# Design review: an antibody Fv against a DUF2283 protein

Target, a DUF2283 domain-containing protein from Chloroflexota: MAFDAGQGHREEFGRERLQVKIYWQEIRRGQRLVMDADDHEEEIGGVRLNKGVYDAFAKTFGYDPGRAVKGIATLEQAKEFVESLRPWELFEGTQDLTVEEEVRSEPT

Starting Fv, with heavy and light chains each numbered sequentially: VH: EVQLVQSGAEVKKPGSSVKVSCKASGGSFDEYAISWVRQAPGQGLEWMGVILHLFEIINYAQKFQGRVTITADESTSTAYMELSSLRSEDTAVYYCARTDLSTGKSGFLYWGQGTLVTVSS VL: NFMLTQPHSVSESPGKTVTISCTRSSGDIGRSYIQWYQQRPGSAPTTVIYENNKRSSGVPDRFSGSIDSSSNSASLTISGLKTEDEADYYCQSYDGRKKTYVFGGGTKLTVL

This is the structural model for those sequences.
């Protein structure tokens, strides 16, 4: 119980922590890697199509702004770069998590 | 050699705005995150915000949310910080500083020379 | 946000060793990197230590950084102290949850 009924922001009597989810989401000209923890979305990486190639970034240790690489040939390679940095591991309780296979649609 | 060169000192009246520029030379502008940090006379360093222009990601310190606007012009390798509704307590030296995204090194490895903004009646 | 607390001032004689502390108020100091900046009067800050214990280019090896998880603090240690080391020193970390950089309050080092 890392989050005891910690006086109102996580209820032990409700007993359910919101699930931590990691997913790619479509955006204009690319995708963002989202971690949704405790009703907080965090963009922890992303890829953007730019002049026929993909630019990628991911947050690194300490949630610092991260590392970026330009000019990756394919979307799949760019996403692979981002996932190789495992940016979700910067958050508690995420070591066993995997990125969802299905890409979520662009938010309105 | 990497350099961050800022615009010159400014004297402003309360209620006005100031826009400070930070031109990067050496290396690709795309590979930087540019932060703005200020220092009031005799005081410590205070982070204001950051731009990752490659991904159009901008984050502001909550204290400055609504008064600060950080932008970049890729074609001139120049970042800008605009602070509006100036007060006397905004008198400070304003620095730009950068994080190198291509190597993944943390921290502000390069700093501009600073721009003194004086807000006085 | 968490705060980083530094002593306001420290002093020591040339040739001796000084340690400047930087204590994180909440959360584990080991969750993000600590940087140290040196600022001489009238000058912009320069980086002396990045990523807890790595020296920036040109920084002498008598400067070192360390993390102590039991006290939830970081330290900058300067051995063989020289008069040109007299400066203000700031620690800094990143709060990934708030997407903000956090500076310590700064420590004035006087070399007597």
């Amino acid at each position: 119980m890392a989050f005891d009924a910690g006086q109102g922001h996580r209820e032990e009597f409700g007993r359910e922590r919101l699930q931590v989810k990691i997913y790619w989401q479509e955006i204009r000209r690319g995708q963002r890697l989202v971690m949704d923890a405790d009703d907080h979305e965090e963009e922890i990486g992303g890829v953007r199509l730019n002049k026929g190639v993909y630019d990628a970034f991911a947050k690194t240790f300490g949630y610092d702004p991260g590392r970026a690489v330009k000019g990756i040939a394919t979307l799949e390679q760019a996403k692979e770069f981002v996932e190789s940095l495992r940016p979700w591991e910067l958050f508690e309780g995420t070591q066993d998590l995997t990125v969802e296979e299905e890409v979520r649609s662009e938010p309105t | 050699e990497v350099q961050l060169v800022q615009s010159g000192a400014e004297v402003k009246k309360p209620g006005s705005s100031v826009k400070v520029s930070c031109k990067a030379s050496g290396g690709s502008f795309d590979e930087y995150a540019i932060s703005w940090v200020r220092q009031a006379p005799g005081q410590g360093l205070e982070w204001m915000g950051v731009i990752l222009h490659l991904f159009e990601i901008i984050n502001y310190a909550q204290k400055f949310q609504g008064r600060v606007t950080i932008t970049a012009d890729e074609s001139t390798s120049t970042a800008y910080m605009e602070l509006s509704s100036l007060r006397s307590e905004d008198t400070a030296v304003y620095y730009c500083a950068r994080t190198d995204l291509s190597t993944g090194k943390s921290g502000f490895l390069y700093w501009g020379q600073g721009t003194l903004v004086t807000v006085s009646s | 946000n968490f705060m980083l607390t530094q002593p306001h001032s420290v002093s020591e004689s040339p040739g001796k060793t000084v340690t400047i502390s930087c204590t994180r108020s909440s959360g584990d100091i080991g969750r993000s990197y600590i940087q140290w900046y040196q600022q001489r009067p009238g000058s912009a800050p320069t980086t002396v230590i990045y990523e807890n214990n790595k020296r920036s280019s040109g920084v002498p090896d008598r400067f070192s950084g360390s993390i102590d998880s039991s006290s939830n603090s970081a330290s900058l240690t300067i051995s063989g102290l020289k008069t040109e080391d007299e400066a203000d020193y700031y620690c800094q970390s990143y709060d990934g949850r708030k997407k903000t950089y956090v500076f310590g309050g700064g420590t004035k080092l006087t070399v007597l």

All structures and binding outcomes here come from a prediction model, and none has been measured experimentally.

## 1. Heavy D30→T, F55→Y and S106→E

In the starting parent, heavy D30 forms a salt bridge with target K70, heavy F55 lies against target R48, D55, A56 and F57, and heavy S106 grazes target D64. The modelled interface deteriorates sharply. The variant cannot be placed reliably on the target, so contacts cannot identify the responsible swap.

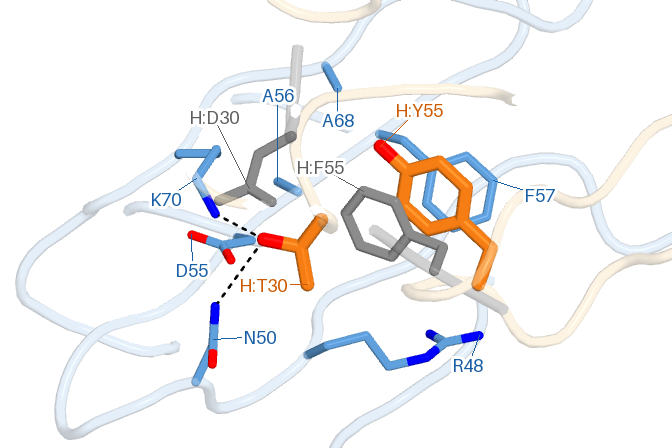
Heavy F55→Y and D30→T near target R48, F57 and K70, with old side chains gray, new ones orange and target residues blue. Only one of the repeated predictions is pictured each time, with dashes for its possible hydrogen bonds; only those that persist from model to model count as bonds in the text.

## 2. Heavy L101→I, light S32→D and G96→E

Heavy L101 touches target P65 and A68, sharing a backbone hydrogen bond with the latter. Light S32 skims target F61 and G62, and light G96 skims target E42 and Y63. This variant is predicted to bind far more weakly. No dependable pose emerges to explain why.

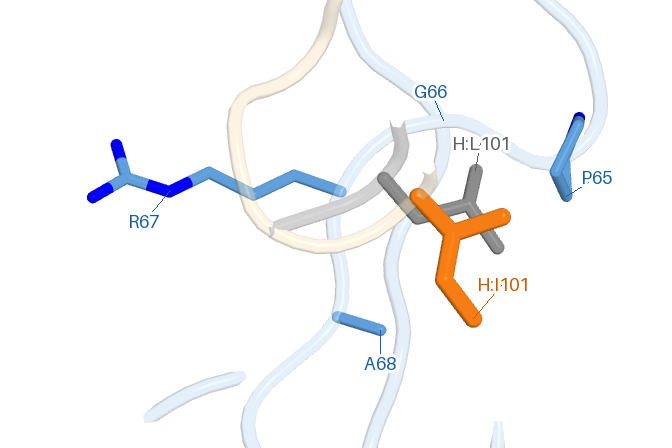
Heavy L101→I beside target P65 through A68.

## 3. Heavy A33→F, L52→I and S102→N

Heavy L52 rests on target P65, which heavy A33 only brushes, while heavy S102 grazes target R67 and A68. The swaps are predicted to destabilize the complex severely. Placement is again uncertain, leaving the cause open.

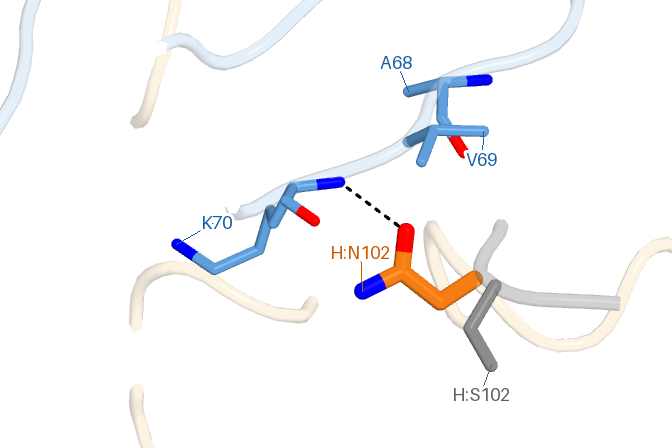
Heavy S102→N near target A68, V69 and K70.

## 4. Heavy L101→R, light G30→Y and G96→L

Heavy L101 contacts target P65 and A68. Light G30 has marginal contact with target F61, as light G96 does with target E42 and Y63. Predicted binding is essentially unchanged, and the parent stays. The Fv sits differently: heavy R101 has no lasting contact, light Y30 brushes target E92, and light L96 meets target F91. Gains may offset losses in this pose.

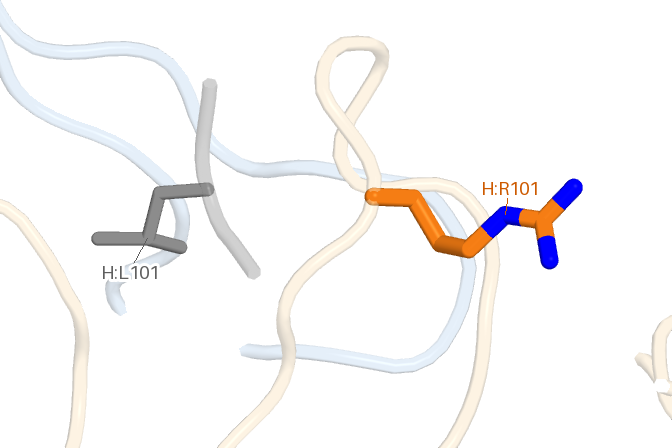
Heavy L101→R, with the old binder overlaid on the new pose.

## 5. Heavy E31→L

Heavy E31, in CDR-H1, makes no consistent contact with the target. The swap is predicted to stabilize the complex, and this variant becomes the parent. Heavy L31 nestles against target A68 and K70, and heavy F55 also reaches that alanine. Leucine probably suits the nonpolar surface formed by the alanine methyl and the lysine's hydrocarbon stem.

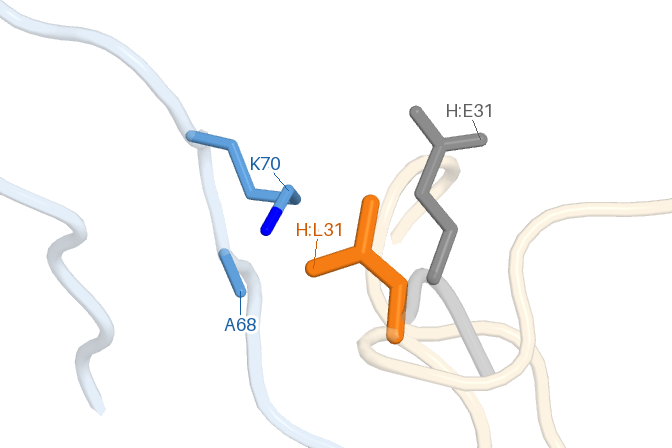
Heavy E31→L beside target A68 and K70.

## 6. Heavy L52→M and S102→A, light G96→Y

In this parent, heavy L52 lacks a steady partner, heavy S102 skims target R67 and A68, and light G96 just reaches target Y63. The modelled interface improves, and all three swaps carry forward.

In a shifted pose, light Y96 in CDR-L3 contacts target T60, F61 and L90. It hydrogen bonds to the backbone of target T60, G62 and Y63, while its own backbone bonds to target K59. Heavy M52 spans target F57 and P65, and heavy A102 remains peripheral. Tyrosine's ring and hydroxyl plausibly complement this loop, and flexible methionine may add packing, but their contributions are not separated here.

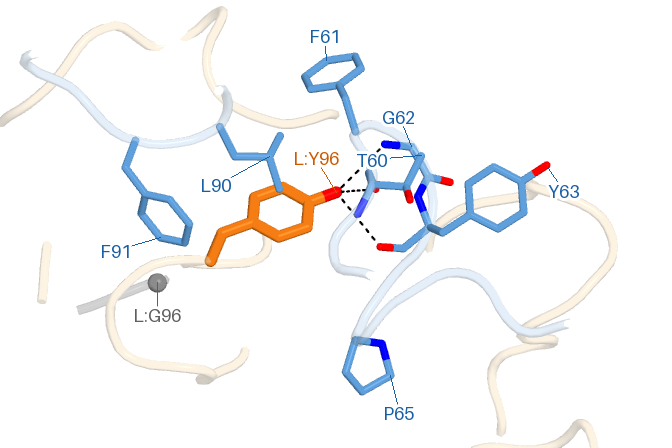
Light G96→Y with target T60 through Y63 and L90.

## 7. Heavy L31→E and M52→L, light Y96→A

Heavy L31 touches target A68 and K70, heavy M52 spans target F57 and P65, and light Y96 engages the target's K59–Y63 loop. Binding is predicted to be much weaker, so the parent stands. Heavy E31 disengages, heavy L52 retains only target F57, and light A96 keeps only its backbone bond to target K59. Losing several side-chain contacts together likely explains the size of the drop.

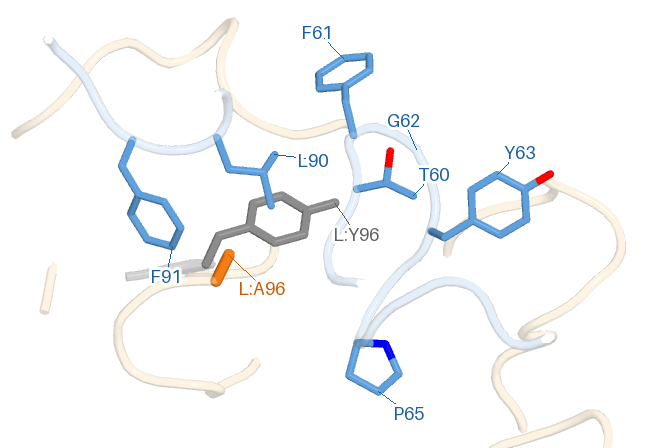
Light Y96→A with target T60 through Y63 and L90.

## 8. Light Y96→D

Light Y96 bonds to the target loop's backbone and leans on target T60, F61 and L90. This swap alone is predicted to destabilize the complex and is dropped. Light D96 merely grazes target E42 and F91, the pose shifts, and heavy M52 and light Y94 lose target P65. The tyrosine itself therefore matters, probably because aspartate lacks its reach, ring and hydrogen bond donor.

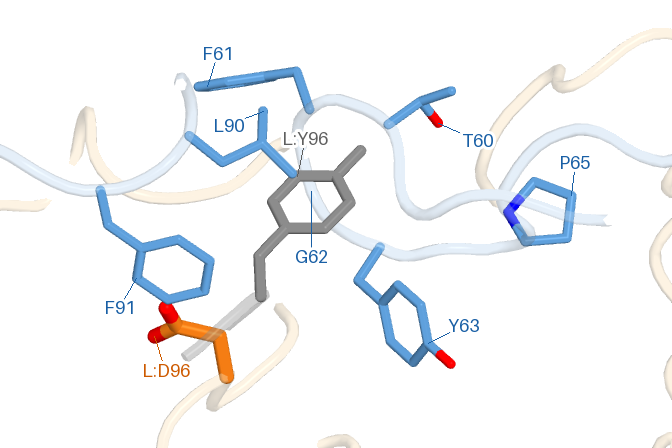
Light Y96→D near target F61, Y63, L90 and F91.

## 9. Heavy F55→M, A102→N and S106→K

Heavy F55, in CDR-H2, covers target R48, D55, A56, F57 and A68. Heavy A102 brushes target Y63 and A68, and heavy S106 bonds to the backbone of target G62. The variant is predicted to bind more weakly than the parent.

The pose moves, leaving heavy M55 with only target F57. Heavy N102 stays marginal, heavy K106 bonds to target T60, and heavy D30 approaches the like-charged target D55. Lost aromatic packing and charge repulsion may both contribute.

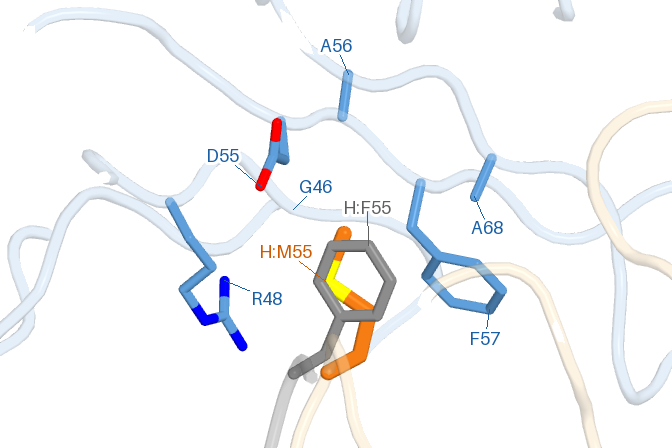
Heavy F55→M among target R48, D55, A56 and F57.

## 10. Heavy T99→Y

Heavy T99, in CDR-H3, hydrogen bonds to the backbone of target D64. With tyrosine, the modelled interface deteriorates. Heavy Y99 keeps that bond and adds packing against target Y63, D64 and P65. However, heavy L54 loses target K70, and light Y96 and Y101 lose bonds to target T60 and D64 respectively, although light Y96 gains one to target D64. The bulky ring seems to disturb its neighbours' contacts.

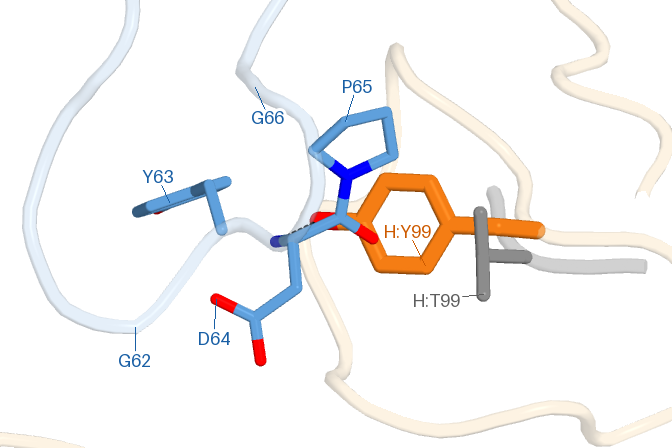
Heavy T99→Y beside target G62 through G66.

## 11. Heavy S28→D and T99→S, light R97→S

Heavy S28 has no stable partner, heavy T99 bonds to target D64's backbone, and light R97 lies against target F91. This variant is predicted to bind more tightly and becomes the parent.

Heavy D28 forms a salt bridge with target K70, while heavy S99 only skims target D64 and P65. Light S97 keeps target F91 and bonds to the backbone of target F3. Light R31 also pairs with target E92, and light K99 meets target E42. Better charge pairing is a plausible reason, though no swap is isolated.

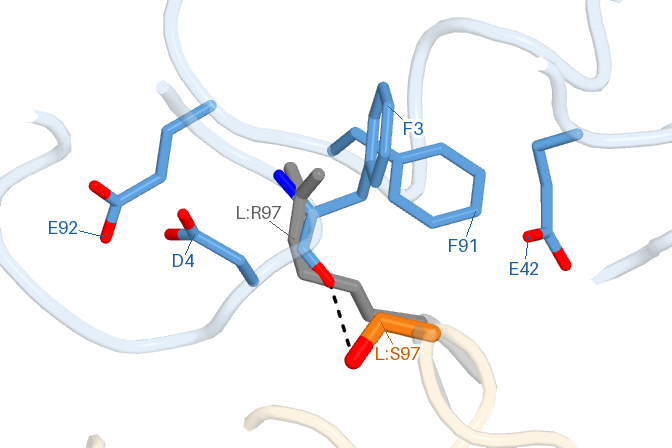
Light R97→S near target F3, E42, F91 and E92.

## 12. Heavy S99→T, light S32→G and Y96→D

Heavy S99 grazes target D64 and P65, light S32 grazes target F61, and light Y96 bonds along the target's K59–Y63 loop. Together the swaps are predicted to destabilize the complex, and none is kept. Heavy T99 meets target P65 and light G32 stays marginal. Light D96 touches target Y63 but makes none of tyrosine's hydrogen bonds, a likely cause given variant 8.

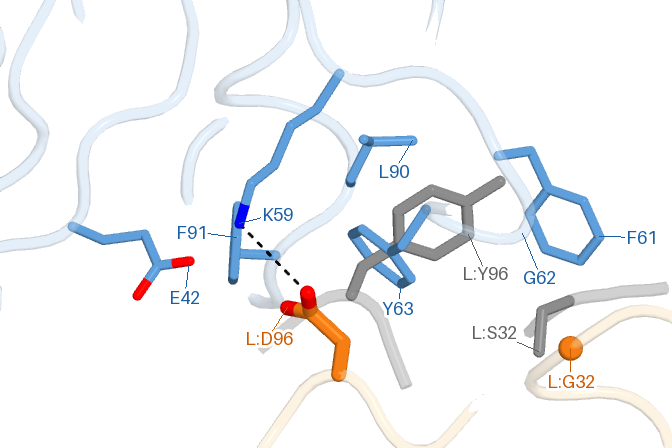
Light Y96→D and S32→G near target K59, F61 and Y63.

## 13. Heavy L101→H

Heavy L101 sits against target A68, their backbones hydrogen bonded. The modelled interface deteriorates greatly. Heavy H101 preserves that bond, contacts target P65, G66 and R67, and bonds to the glycine's backbone. Meanwhile, heavy V50, M52 and G107 lose contacts with target P65, F57 and D64 respectively. Accommodating the rigid, polar ring apparently costs more nearby than it gains locally.

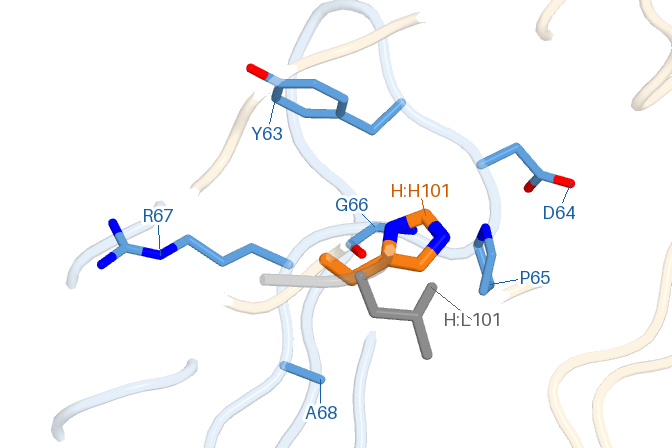
Heavy L101→H beside target Y63 through A68.

## 14. Heavy L31→Q and F55→M, light Y33→L

Heavy L31 contacts target A68 and K70, heavy F55 covers the strands around target R48 and F57, and light Y33 rests on target F61 and G62. Weaker binding is predicted, and the parent remains.

Heavy Q31 only brushes its partners. Heavy M55 retains broad packing but loses target A68 and the backbone bond to target R48, while light L33 keeps both contacts. Heavy E56 gains a salt bridge to target R48 as light R31 loses one to target E92. Looser packing around target A68 may contribute to the decline.

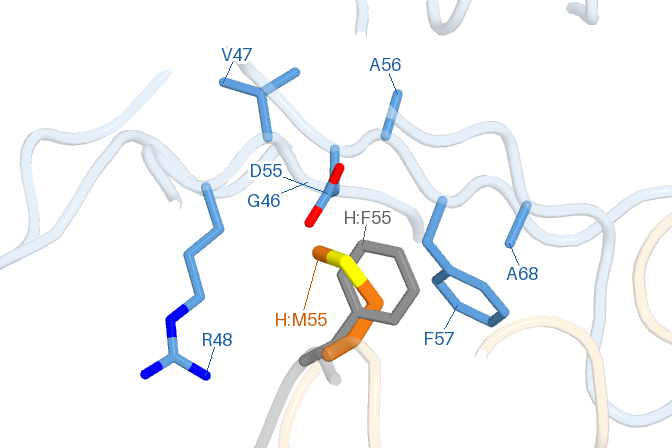
Heavy F55→M among target V47, R48, F57 and A68.

## What this target wants from a binder

Variant 11 is the best overall and is predicted to bind far more tightly than the start. It carries heavy S28→D, E31→L, L52→M, T99→S and S102→A, with light G96→Y and R97→S.

Final Fv: VH: EVQLVQSGAEVKKPGSSVKVSCKASGGDFDLYAISWVRQAPGQGLEWMGVIMHLFEIINYAQKFQGRVTITADESTSTAYMELSSLRSEDTAVYYCARSDLATGKSGFLYWGQGTLVTVSS VL: NFMLTQPHSVSESPGKTVTISCTRSSGDIGRSYIQWYQQRPGSAPTTVIYENNKRSSGVPDRFSGSIDSSSNSASLTISGLKTEDEADYYCQSYDYSKKTYVFGGGTKLTVL

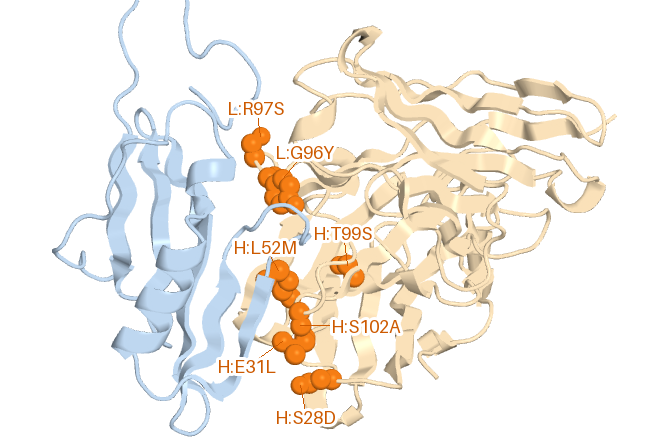
The final complex, with the target pale blue, the binder pale orange and side chains that differ from the start as orange spheres.

The predictions most clearly favor tyrosine at light 96, bonding along the target's T60–Y63 backbone, and nonpolar leucine at heavy 31, against target A68 and K70. Single swaps support both. Grouped swaps suggest keeping aromatic heavy F55 over the target's strands and flexible heavy M52 between target F57 and P65.

In the final model, heavy S106 and G107 and light Y101 hydrogen bond to target D64. Complementary charges surround this core: heavy D28 and D30 pair with target K70, heavy E56 with target R29, light R31 with target E92, and light K99 with target E42.

The predictions favor a small residue at heavy 99 and leucine at heavy 101. They disfavor aspartate at light 96, tyrosine at heavy 99 and histidine at heavy 101. Those last two add local contacts while others disappear, so a swap is best judged across the whole modelled interface.